Side-chain replacements in a nanobody directed at excisionase

A tryptophan on a β-strand, with a tyrosine and small aliphatic residues nearby, marks the site considered here on excisionase from Comamonadaceae. All structures and binding effects described are computed and would need to be confirmed by experiment.

Target sequence: MRDRATHQATVVTHENPAAASAPEWVLASKYEELTGVTRETVKQRKKTGTWKIGQQVAVVSRRLYVNIKAADQWIKDQSSKHHPA

Starting nanobody (VHH): QVQLVESGGGLVQPGGSLRLSCAASGFTISNYFMTWVRQAPGKGPEWIAVIPPRSAEHRTDSTKGRFTISRDNAKNTLYLQMTSLKPEDTALYYCAKPAVSNDRDGFDYRGPGTQVTVSS

Numbering is sequential along each chain rather than by an antibody scheme. Replacements are always in the nanobody, and each variant is compared with the template, the best design so far.

The first variant is F33Y, at a CDR1 phenylalanine that rests against target W25, A58, V60 and Y65. It is predicted to be deleterious. No reliable pose emerges, but the added hydroxyl may be hard to accommodate in these largely nonpolar surroundings.

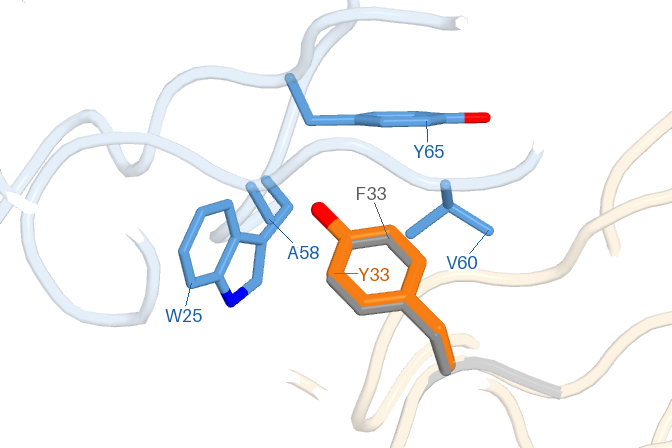
F33Y beside target W25, A58, V60 and Y65, with the old side chain gray, the new one orange and target residues blue. Here and below, any dashes link polar atoms that lie close in one sampled model; a bond that most other predictions lack is treated as absent in the text.

S30R replaces a CDR1 serine that makes no consistent contact with the target. The predicted effect is neutral. The complex cannot be modelled with confidence, though a position outside the interface could plausibly accept either residue.

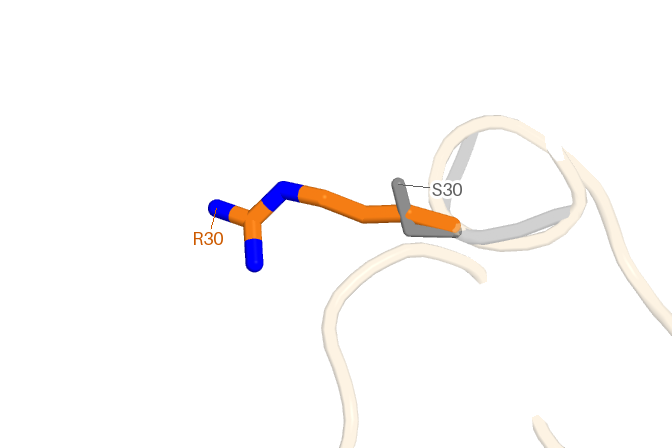
S30R, with no target residue near enough to draw.

R54G removes a CDR2 arginine that forms a salt bridge with target E24, while D103E lengthens a CDR3 aspartate with no stable partner. Together they are expected to hurt. Without a dependable structure or single replacements, the loss cannot be assigned to either.

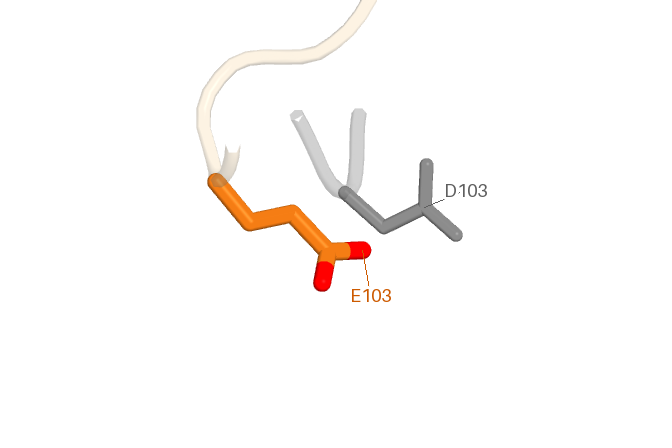
D103E, with no target residue in drawing range.

In CDR3, N102 only grazes target I53. N102T is expected to make little difference. The pose is uncertain, but so marginal a contact probably offers little to lose.

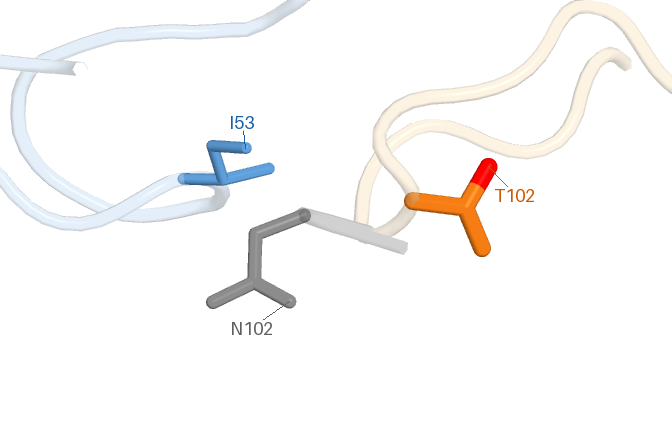
N102T beside target I53.

D105S takes away the CDR3 carboxylate that pairs with target R62. The replacement is predicted to be neutral. Although the new geometry is unresolved, this suggests that the salt bridge contributes little, as is common for ion pairs exposed to water.

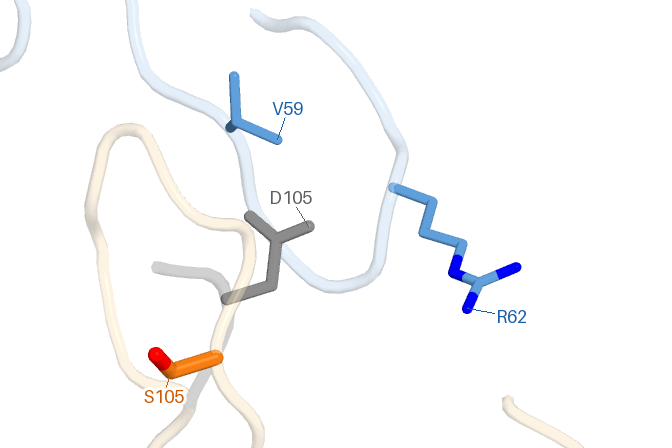
D105S near target V59 and R62.

The next variant combines S30R with the CDR3 replacements A99N, V100I and D103E. Beforehand, A99 brushes target V59, V100 lies against target A58, and S30 and D103 have no lasting contacts. The combination is predicted to be beneficial and becomes the template. In a shifted pose, E103 forms a salt bridge with target K46 and lies along target I53 and V59, while nanobody D105 gains a hydrogen bond to the backbone of target S61. I100 stays on target A58, and R30 and N99 have no steady partners. Glutamate's extra methylene may supply the reach to the lysine, although no replacement can be credited alone.

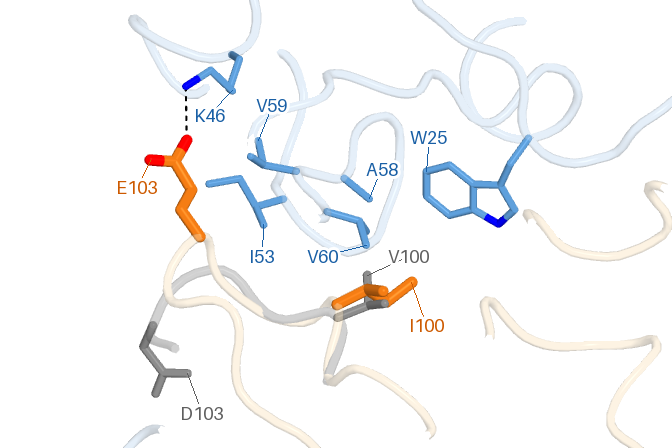
V100I and D103E among target W25, K46, I53, A58, V59 and V60.

V50Y puts an aromatic ring in place of a CDR2 valine seated against target V60. It is expected to hurt severely. No credible pose is found, and the likely reason is that tyrosine is too large for the space.

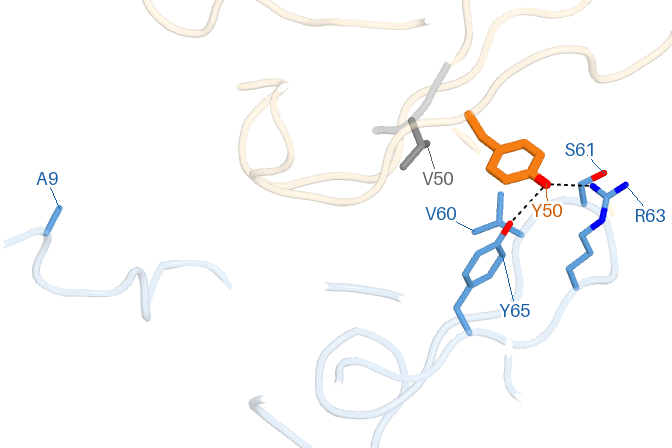
V50Y near target V60, S61, R63 and Y65.

I100V, N102D, E103S and R104S alter CDR3 together. In the template, I100 contacts target A58, N102 skims I53 and V59, E103 engages K46, I53 and V59, and R104 has no regular partner. This variant is predicted to be deleterious. Its placement is unreliable, but serine can reproduce neither the charge nor the reach of E103, which may account for part of the loss.

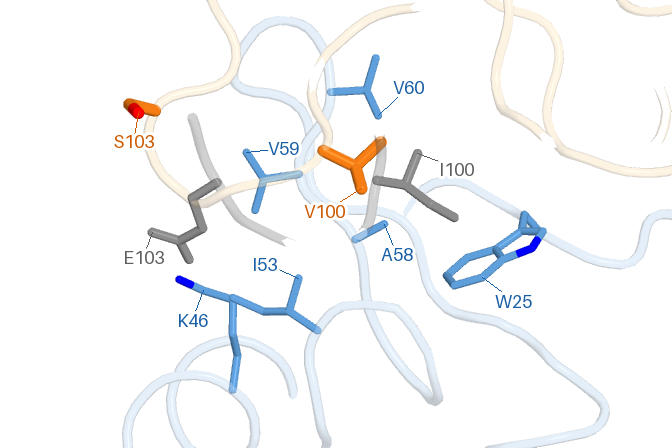
I100V and E103S with target W25, K46, I53, A58, V59 and V60.

S101I and E103Y enlarge a serine lightly touching target I53 and the glutamate bridged to target K46. The pair is expected to hurt. Y103 retains contact with target I53 and V59, and I101 only brushes I53 and G54. The pose moves, and both the salt bridge and the hydrogen bond from nanobody D105 to target S61 disappear. Added hydrophobic bulk apparently does not compensate for these polar interactions.

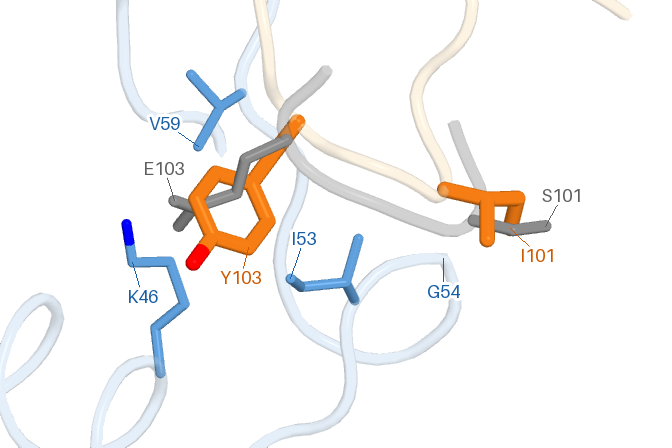
S101I and E103Y beside target K46, I53, G54 and V59.

I29F changes a CDR1 isoleucine with no persistent target contact. A deleterious effect is predicted. F29 also stays off the target, but the pose shifts and nanobody E103 loses its packing against target I53. The ring may act indirectly, by disturbing how CDR1 sits on the nanobody core.

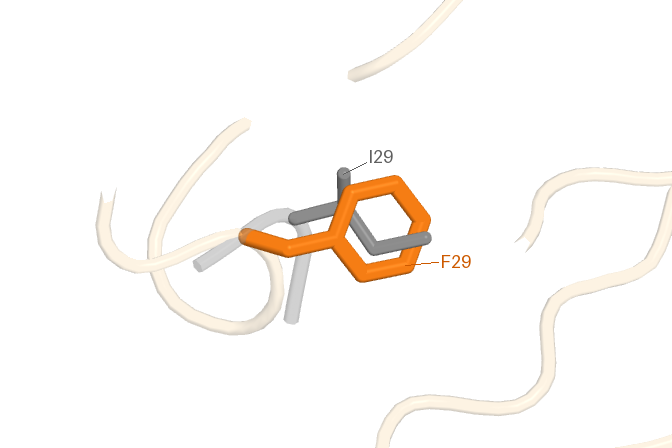
I29F, with no target residue close enough to show.

S55D adds a negative charge at a CDR2 serine lacking a steady partner. It is expected neither to help nor to hurt. D55 just reaches target P23 and E24 in an altered pose, where nanobody D105 gains packing against target S61 and nanobody E103 loses it against target V59. These changes may offset each other.

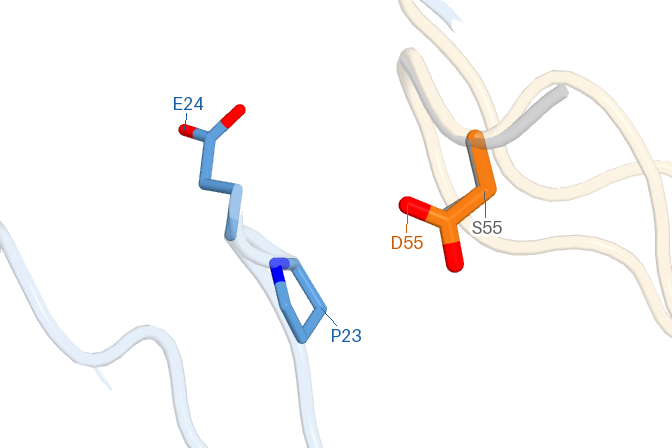
S55D near target P23 and E24.

P53I replaces the CDR2 proline lying against target W25, and R104E reverses a CDR3 charge with no stable target contact. The result is predicted to be strongly deleterious. No trustworthy complex is obtained. Losing proline's rigidity and its fit against the indole is a plausible cause, though the charge reversal may contribute.

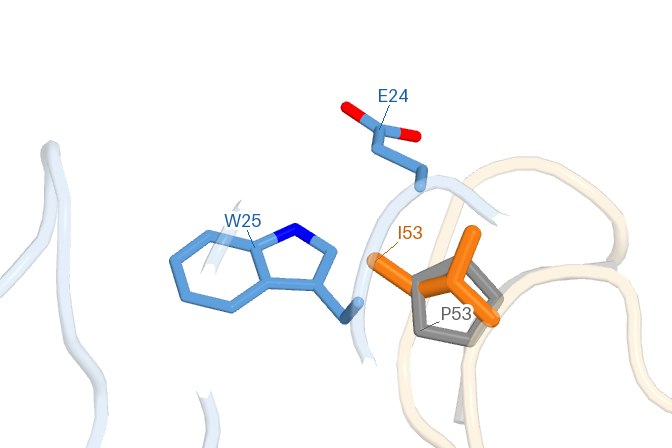
P53I beside target E24 and W25.

R54G and N102T now appear together, replacing the arginine paired with target E24 and the asparagine that skims target I53 and V59. This pairing is expected to help and is carried forward. T102 keeps the same light contacts, G54 grazes target A22 and P23, and a change of pose brings nanobody P53 against target P23. Glycine may let CDR2 settle closer, but its effect is not isolated. Because neither replacement was part of a gain in the starting design, the surrounding sequence seems to matter.

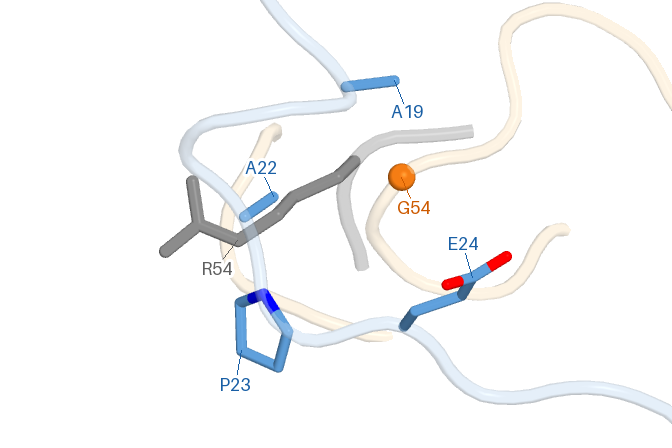
R54G near target A19, A22, P23 and E24.

Another variant carries G54K, I100V, E103L and R104E. Of the old residues, G54 brushes target A22 and P23, I100 meets W25 and A58, E103 engages K46, I53 and V59, and R104 has no firm contact. The set is expected to hurt greatly. The pose is undetermined, but leucine cannot form the salt bridge and valine offers less packing surface, and either could contribute.

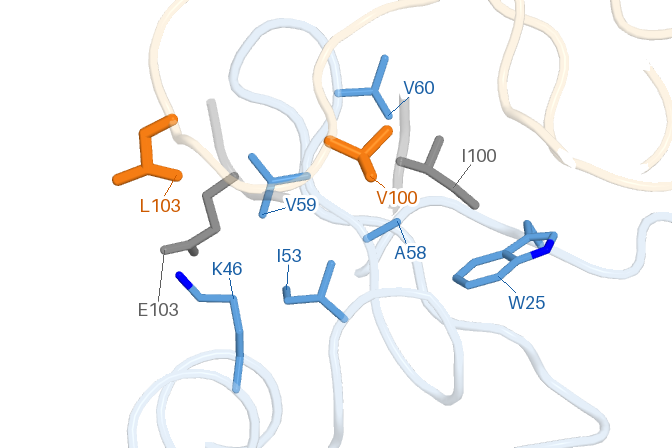
I100V and E103L among target W25, K46, I53, A58, V59 and V60.

P52G removes a CDR2 proline ring that contacts target W25. It is predicted to be deleterious. G52 holds no steady contact, nanobody P53 loses its packing with target P23, and framework W47 loses its packing with target V60. Glycine probably leaves a gap and loosens the loop.

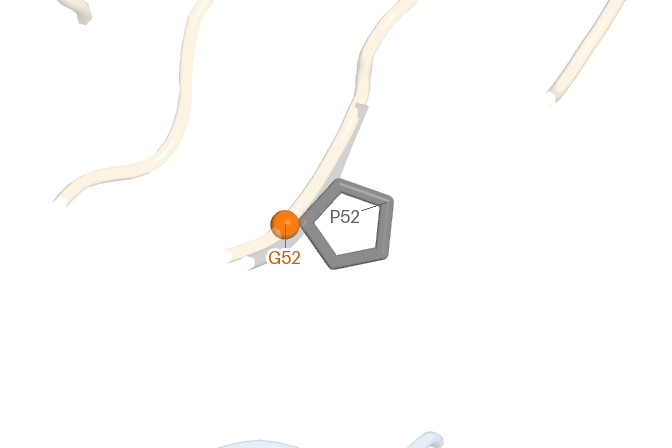
P52G, with no target residue near enough to appear.

P98V exchanges a CDR3 proline that sits against target V60. The replacement is predicted to be beneficial and enters the template. V98 keeps that contact and nanobody N31 gains one with target P23, while nanobody W47 no longer packs against target V60 and S61. These mixed changes do not clearly explain the gain.

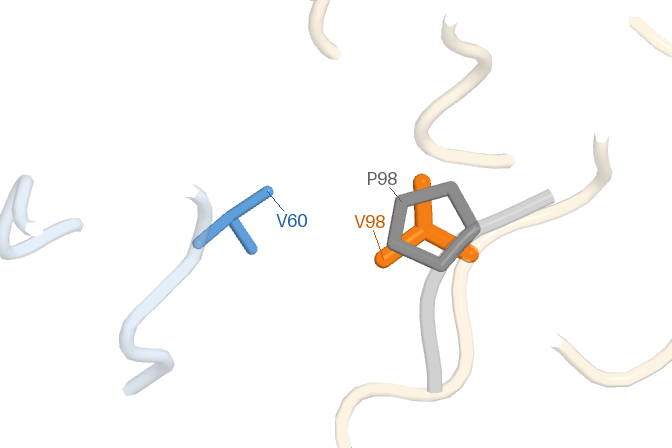
P98V beside target V60.

P52A and E57T replace, in CDR2, a proline now resting on target Y65 and a glutamate with no consistent partner. The two are expected to help, and both are kept. A52 maintains the contact, and T57 lightly touches target L27 and Y65. Nanobody W47 returns to target V60 and S61, and nanobody P53 gains a main-chain hydrogen bond with target W25. Alanine may relax the loop while retaining packing that glycine cannot provide, although T57 could share the credit.

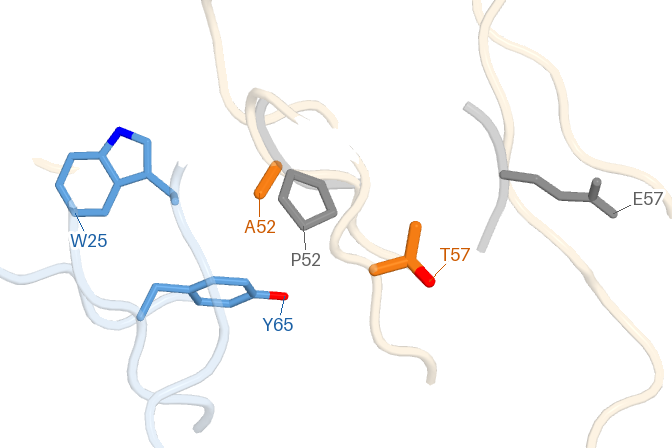
P52A and E57T near target W25 and Y65.

This last variant is the best overall and is predicted to bind far better than the starting nanobody. It carries S30R, P52A, R54G, E57T, P98V, A99N, V100I, N102T and D103E.

Final sequence: QVQLVESGGGLVQPGGSLRLSCAASGFTIRNYFMTWVRQAPGKGPEWIAVIAPGSATHRTDSTKGRFTISRDNAKNTLYLQMTSLKPEDTALYYCAKVNISTERDGFDYRGPGTQVTVSS

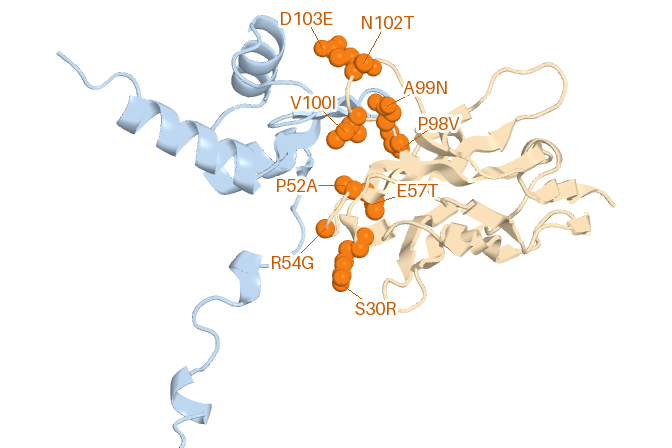
The final complex, with the target pale blue, the nanobody pale orange and side chains that differ from the start as orange spheres.

The predictions favor a binder that covers target W25, A58, V60 and Y65 with closely fitting nonpolar side chains: phenylalanine at 33, tryptophan at 47, compact valines at 50 and 98, and isoleucine at 100. In CDR2 they favor a small side chain at 52 and proline at 53, against target P23 and W25, with glycine at 54 acceptable in the final context. Nanobody H58, never varied, packs against target R63 and Y65 and hydrogen bonds to Y65 and the V60 backbone. In CDR3, glutamate at 103 suits both the charge of target K46 and the nonpolar surface of I53 and V59, whereas the starting salt bridges to target E24 and R62 appear dispensable.

The predictions disfavor tyrosine at nanobody positions 33 and 50, phenylalanine at 29 and glycine at 52. They also argue against giving up P53 or E103, though that evidence comes only from combined replacements.